# Reading a minibinder's interface with a Paracoccus Hpt domain

The binder covers a largely helical face of an Hpt domain-containing protein from Paracoccus, where methionine, leucine and isoleucine side chains lie among charged residues.

Target sequence: MIDWKQVTDLRDKVGPDRLVVILDMALLDIEMRLRGLDARPQDLARELPILRRAAAEMGFSNCTALCRKAEEQLARQGHLDLGTAALKASFGHTRQIFLRDLPQVMAKMPSGSGPPRPP

Starting 90-residue binder: SEEEEREFEEILEELRRRKREIGDDEDRIREFLNELRRRYRRRLDPEYRELLDRLFDKMKQGVSVATSEEIMERFARALVDILALNERRR

Here is the predicted structure of the unmutated complex.
Amino acid sequence: MIDWKQVTDLRDKVGPDRLVVILDMALLDIEMRLRGLDARPQDLARELPILRRAAAEMGFSNCTALCRKAEEQLARQGHLDLGTAALKASFGHTRQIFLRDLPQVMAKMPSGSGPPRPP
Amino acid sequence: SEEEEREFEEILEELRRRKREIGDDEDRIREFLNELRRRYRRRLDPEYRELLDRLFDKMKQGVSVATSEEIMERFARALVDILALNERRR
């Protein structure tokens, strides 16, 4: 569901203080885009790739796959059969798990501020 | 959109100017963030003010890194996204 390597790689790149702010802003940006997500094809065609990339950067593997499937459906038939509800539910569930498990992932290093460790 | 990108660049330039004026003085950065929050909060319908408040709270929690270019860029983008969300819902 979550590929934590994305988070730990980012921590190694930017350090723990910047990481916290970046993750908070990225989660907020995803939430905002989901609130504004529209079933209209022109909005979906623009927004789905953005959401897919944002999900991939956060390691939200299931959300990434769902965005890709939605992009494919949109390209094939011009609309999403079930609208955006499944996508929003998947992101919401993943966000909850991410926030629940993030402290544990960050605490597994000998110091929580060092380079990422292999799991 | 092109309008969103123009607003993004304007916000980012204001952040860069303010950084040049106040450096890494955390108290003055917090004061600036409070001013900016009040300015943009007035432009938002009530249901989007909570998102704005959360964005600014995160920046204040990370004030020690708030003047880094990467953080300023991400902040400016997030702020534009809130403003654009409010506009689309009108």
């Amino acid at each position: 569901m979550i590929d934590w390597k994305q988070v730990t790689d980012l921590r190694d790149k930017v350090g723990p203080d910047r990481l916290v702010v970046i993750l908070d802003m990225a989660l907020l940006d995803i939430e905002m885009r989901l609130r504004g997500l529209d079933a209209r094809p022109q909005d979906l065609a623009r927004e789905l790739p953005i959401l897919r990339r944002a999900a991939a950067e956060m390691g939200f593997s299931n959300c990434t796959a769902l965005c890709r499937k939605a992009e494919e459906q949109l390209a094939r038939q011009g609309h999403l059969d079930l609208g955006t509800a499944a996508l929003k539910a998947s992101f919401g569930h993943t966000r909850q798990i991410f926030l629940r498990d993030l402290p544990q992932v960050m605490a597994k290093m000998p110091s929580g501020s060092g380079p990422p460790r292999p799991p | 959109s092109e309008e969103e990108e123009r607003e993004f660049e304007e916000i980012l330039e204001e952040l860069r100017r303010r950084k040049r004026e106040i450096g890494d003085d955390e108290d003055r950065i917090r004061e600036f963030l409070n001013e900016l929050r009040r300015r943009y909060r007035r432009r938002l319908d009530p249901e989007y003010r909570e998102l704005l408040d959360r964005l600014f709270d995160k920046m204040k929690q990370g004030v020690s890194v708030a003047t880094s270019e990467e953080i300023m860029e991400r902040f400016a983008r997030a702020l534009v996204d809130i403003l654009a969300l409010n506009e689309r819902r009108r």

All structures here are models, and each binding outcome is a prediction drawn from them. Every design is compared with its parent, the best design so far. Changed residues belong to the binder, and the partners they touch belong to the target.

## V65L, I82T and L85F

Loop residue V65 rests against D17 and R18, while I82 and L85 in helix 4 both touch M32. What follows from changing all three?

The design underperforms in silico. L65 and T82 keep their partners, and F85 adds R33 and E47. Polar threonine may suit M32 poorly, but its effect is not isolated.

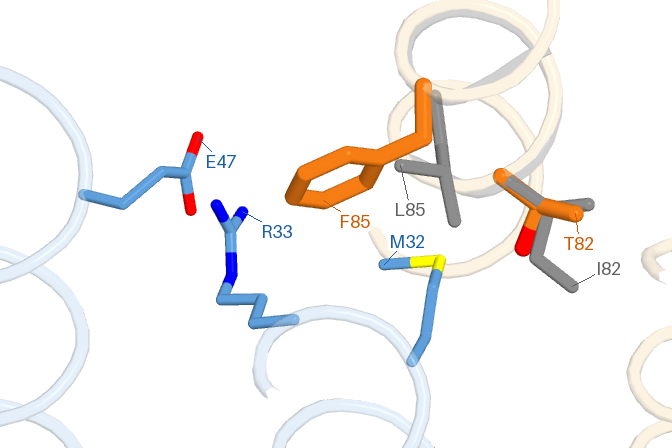
L85F and I82T near M32, R33 and E47, with the old binder overlaid on the new pose, old side chains gray, new ones orange and target residues blue. Throughout, dashed lines are the polar contacts of just the one model drawn; the description keeps to bonds found in a majority of the models.

## M59F, F75I and D81R

M59 grazes V21 and M25, and F75 grazes M25. D81 touches M32 and forms a salt bridge with R33, close to the like-charged D29. How does this trio fare?

It is far inferior by the score, with no reliable placement on the target. R81 could repel R33, though the other changes may also contribute.

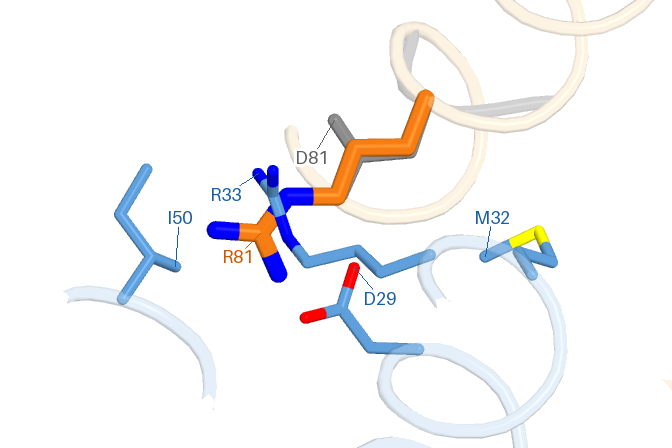
D81R overlaid on the parent's pose, near target residues D29, M32, R33 and I50.

## L55F

L55 in helix 3 lies against M25 and L28. What does an aromatic ring do here?

The design is expected to be a stronger binder and becomes the parent. F55 keeps both partners and reaches D29, although binder I71 loses M25. The broader ring probably covers this nonpolar patch more fully.

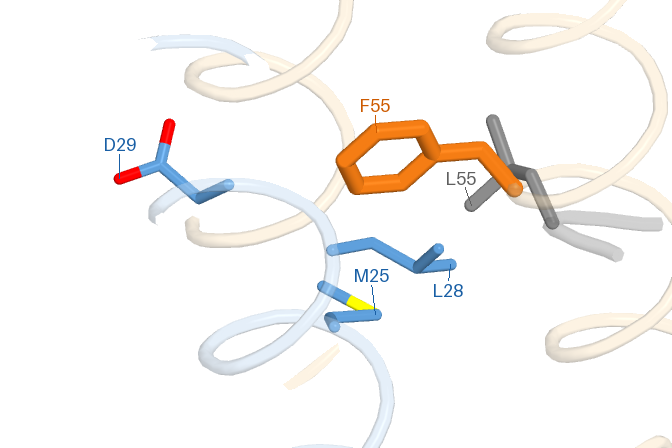
L55F beside M25, L28 and D29.

## S64I

Loop residue S64 has no lasting contact with the target. Does its identity matter?

Isoleucine underperforms badly in silico, and the model cannot settle on a pose. Contacts offer no explanation; a branched side chain might disturb the loop's shape.

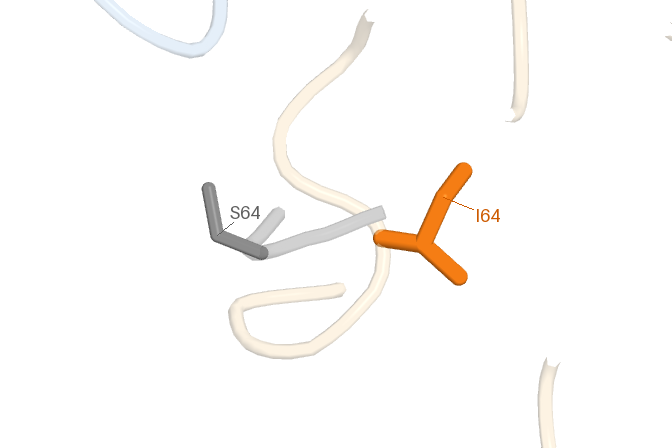
S64I overlaid on the parent's pose, with no target residue close enough to draw.

## R89L

R89, at the end of helix 4, touches A39. How does leucine compare?

A weaker binder is predicted, even though L89 touches G36 and R40 as well as A39. This edge of the interface may prefer a polar side chain.

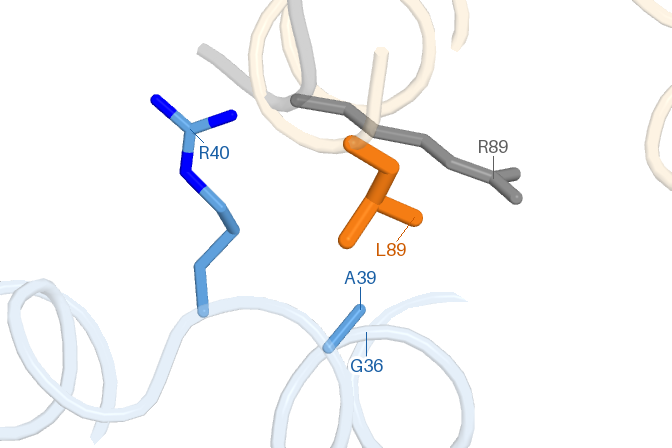
R89L beside G36, A39 and R40.

## F55A, S68D and D81K

F55 covers M25, L28 and D29, loop residue S68 touches R18, and D81 pairs with R33. What is their combined replacement worth?

The design is far inferior by the score and lacks a dependable pose. Losing the ring and placing a positive charge near R33 are both plausible causes.

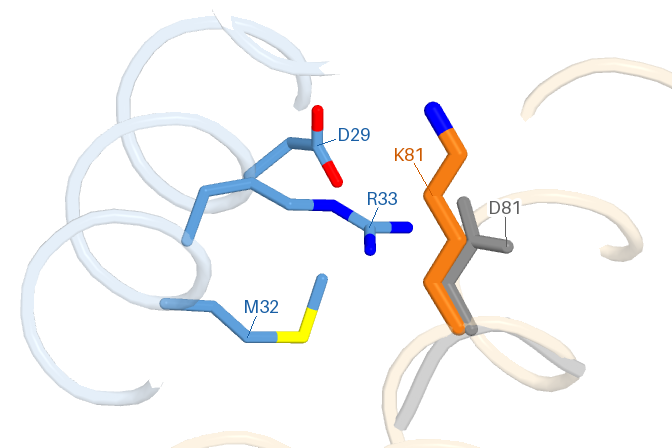
D81K overlaid on the parent's pose, near D29, M32 and R33.

## E70I

In the parent, E70 of helix 4 only brushes V14. What happens with a hydrophobic residue?

The score is about level, so the parent stays. I70 meets I22 and binder S68 gains a hydrogen bond to R18, without evident benefit.

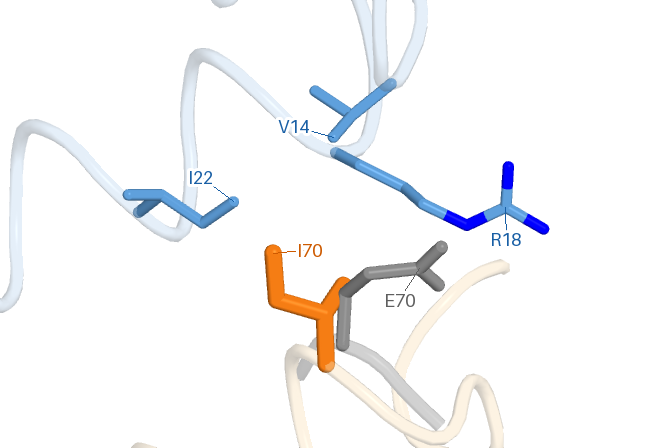
E70I near V14, R18 and I22.

## E70D

What if the same glutamate, just reaching V14, is shortened but keeps its charge?

The design matches the parent in silico. D70 lightly touches V14, R18 and I22. Both replacements suggest that this position contributes little.

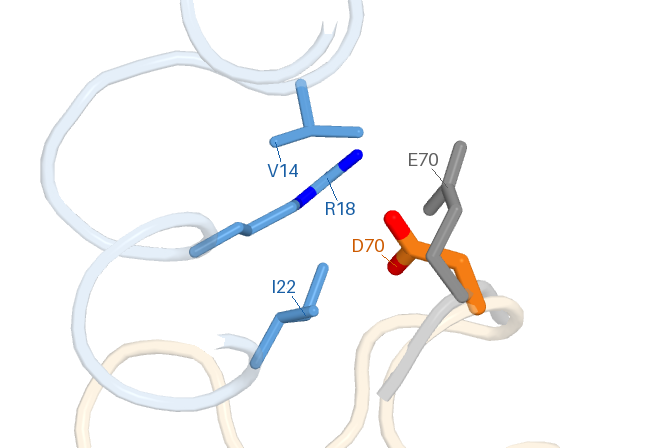
E70D near V14, R18 and I22.

## A78F

A78 in helix 4 makes no consistent target contact. What does a much larger side chain do?

It outperforms the parent in silico and is carried forward. F78 packs against L28, D29 and M32, apparently filling space that alanine leaves empty. Binder L51 also gains E31 and binder M59 gains M25, while binder E50 comes near the like-charged E31.

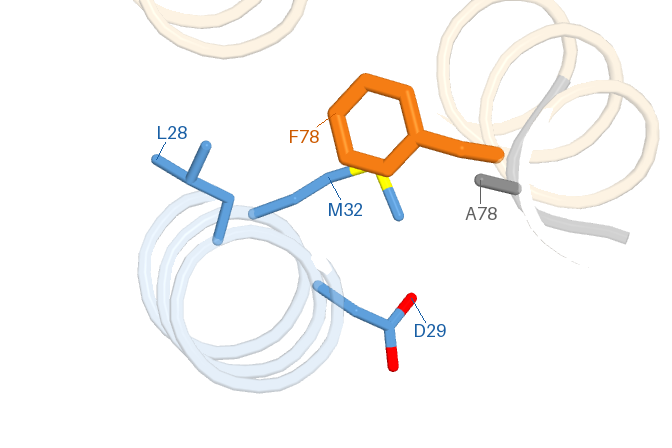
A78F beside L28, D29 and M32.

## T67S

Loop residue T67 has no regular target partner. Does removing its methyl group register?

Predicted binding is essentially unchanged. S67 likewise stays clear of the target, and a distant new salt bridge, from binder E4 to R46, brings no clear gain.

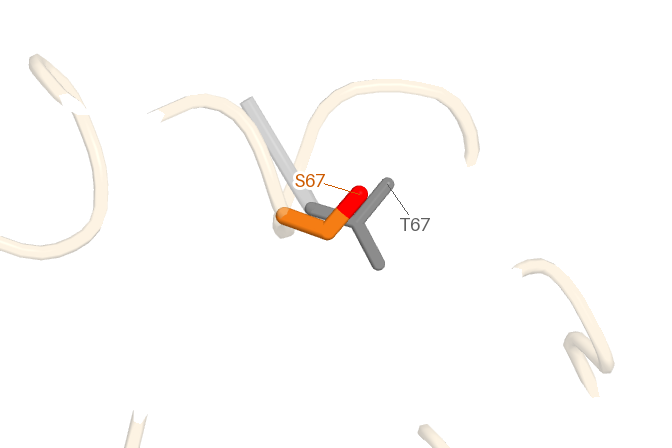
T67S, with no target residue close enough to draw.

## E47R, Y48N and F55Q

In helix 3, E47 skims R35, Y48 skims G36, and F55 lies on M25 and L28. How do these three polar replacements perform?

The design is expected to bind more weakly, and it docks differently. R47 now sits against the like-charged R18, to which N48 hydrogen-bonds. Q55 still touches M25 and L28, probably a poor match for an amide, though the causes cannot be separated.

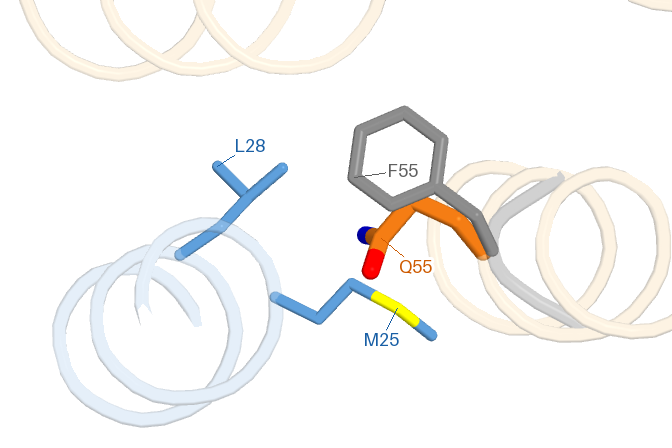
F55Q near M25 and L28, with the old binder overlaid on the new pose.

## V65A

V65 contacts D17, R18 and V21. What does trimming it do?

By the score, very little. A65 loses V21 but keeps the other two, so that contact seems dispensable.

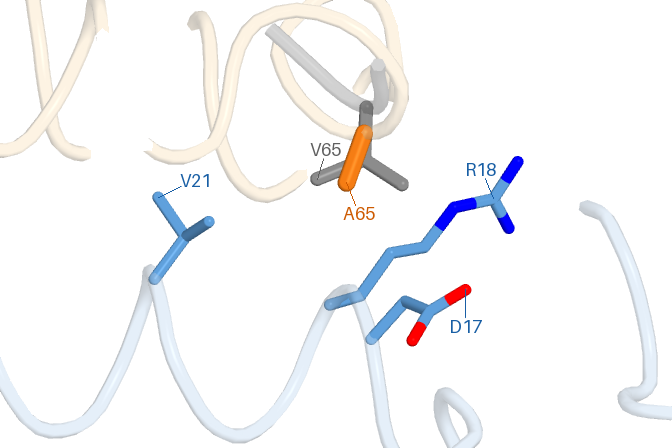
V65A beside D17, R18 and V21.

## I82L

I82 leans on M32. Does the side chain's branching matter?

The two designs are comparable in silico. L82 keeps M32, which binder D81 now also touches. Either aliphatic shape appears to fit.

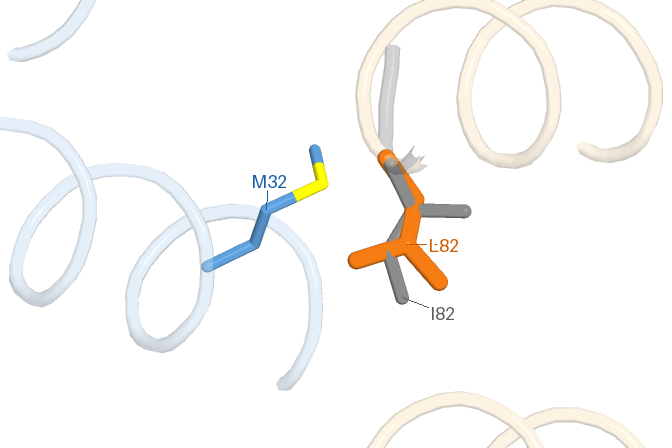
I82L beside M32.

## R54N

R54 in helix 3 touches L28 and forms a salt bridge with E31, but sits near the positive R35 and R95. How does a neutral residue fare?

Expected binding stays about the same. N54 keeps L28 and gives up both attraction and repulsion, which may roughly cancel.

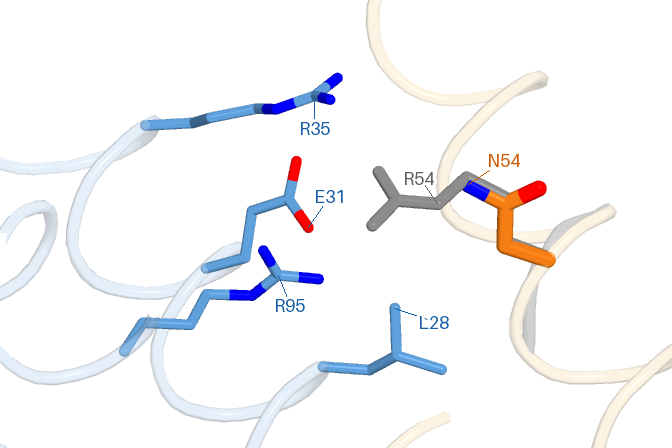
R54N near L28, E31, R35 and R95.

## V65E, R74L and I82F

V65 touches D17, R18 and V21, R74 in helix 4 lies along I22 and M25, and I82 meets M32. What do these changes yield together?

A much weaker binder is predicted. E65 pairs with R18 but approaches the negative D17 and loses V21. L74 keeps only M25, and F82 stays on M32. Binder E70 also trades I22 for a salt bridge to R18. Repulsion and reduced cover of I22 may outweigh the new pairs.

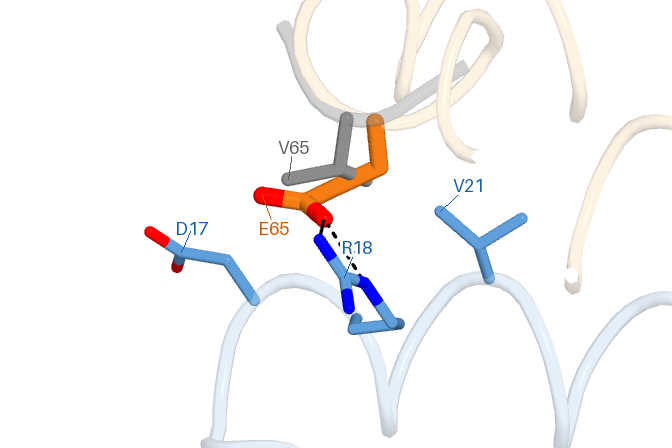
V65E beside D17, R18 and V21.

## Y48F, L51I and S68D

Y48 skims G36, L51 in helix 3 contacts E31, M32 and R35, and S68 touches R18. What comes of this set?

The design is superior by the score, and all three changes pass to the new parent. F48 settles against G36, I51 keeps its partners, and D68 forms a salt bridge with R18. Binder E47 also packs against R35. Closer packing and charge pairing could both help, but no change is isolated.

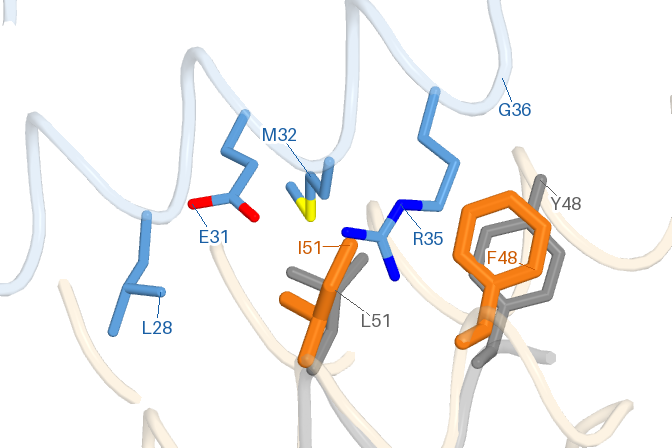
L51I and Y48F near L28, E31, M32, R35 and G36.

## R54L, F75W and L85I

R54 touches L28 and pairs with E31, F75 grazes M25, and L85 covers M32 and R33. How do three hydrophobic replacements compare?

They underperform in silico, with the binder in another pose. L54 moves to M25, W75 brushes L28, and I85 lands on D17 and V20. The contacts do not reveal which change drives the shift.

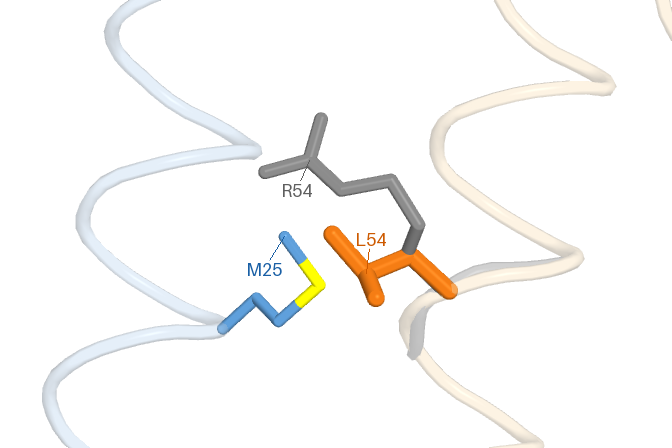
R54L near M25, with the old binder overlaid on the new pose.

## D68Q

D68 rests against R18 and forms a salt bridge with it. What happens without the charge?

The design scores about as well as the parent, which is retained. Q68 hydrogen-bonds to R18, and binder I71 exchanges R18 for I22. A neutral polar partner seems sufficient.

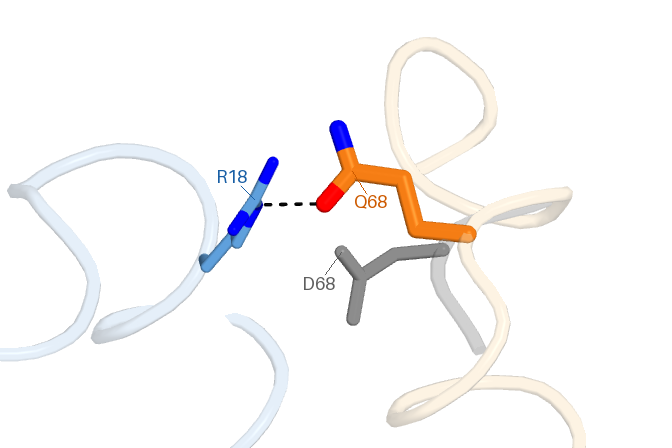
D68Q beside R18.

## What this target wants from a binder

The best design carries Y48F, L51I, L55F, S68D and A78F. It is far superior to the start by the score, and its interface is modeled with confidence.

Final sequence: SEEEEREFEEILEELRRRKREIGDDEDRIREFLNELRRRYRRRLDPEFREILDRFFDKMKQGVSVATDEEIMERFARFLVDILALNERRR

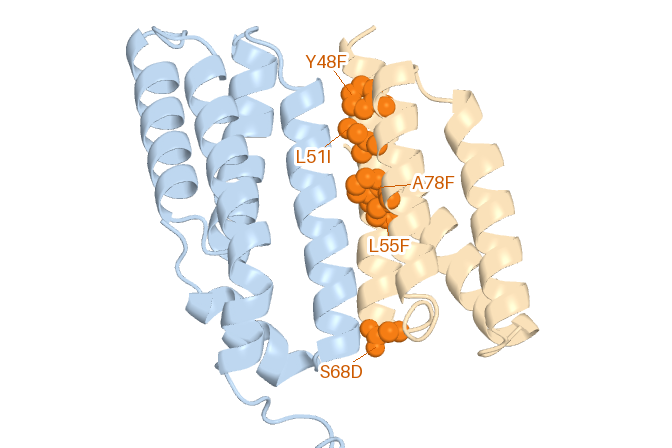
The final complex, with the target pale blue, the binder pale orange and side chains that differ from the start as orange spheres.

The predictions favor hydrophobic cover of the target's M25, L28 and M32. Phenylalanines at binder positions 55 and 78 have the clearest support, since each helps on its own. Aliphatic residues at 51, 82 and 85 surround M32, with isoleucine or leucine equally acceptable at 82. Binder F48 meets G36, and binder R74 covers I22 and M25.

Around this core, the models favor keeping binder D81 opposite R33 and a polar residue, aspartate or glutamine, at 68 opposite R18. Binder positions 54, 67 and 70 tolerate the single changes tried, and 65 accepts alanine.

The predictions argue against isoleucine at 64 and leucine at 89. Positive charge at 81, a small or polar residue at 55 and glutamate at 65 also look unfavorable, although each appears only alongside other changes.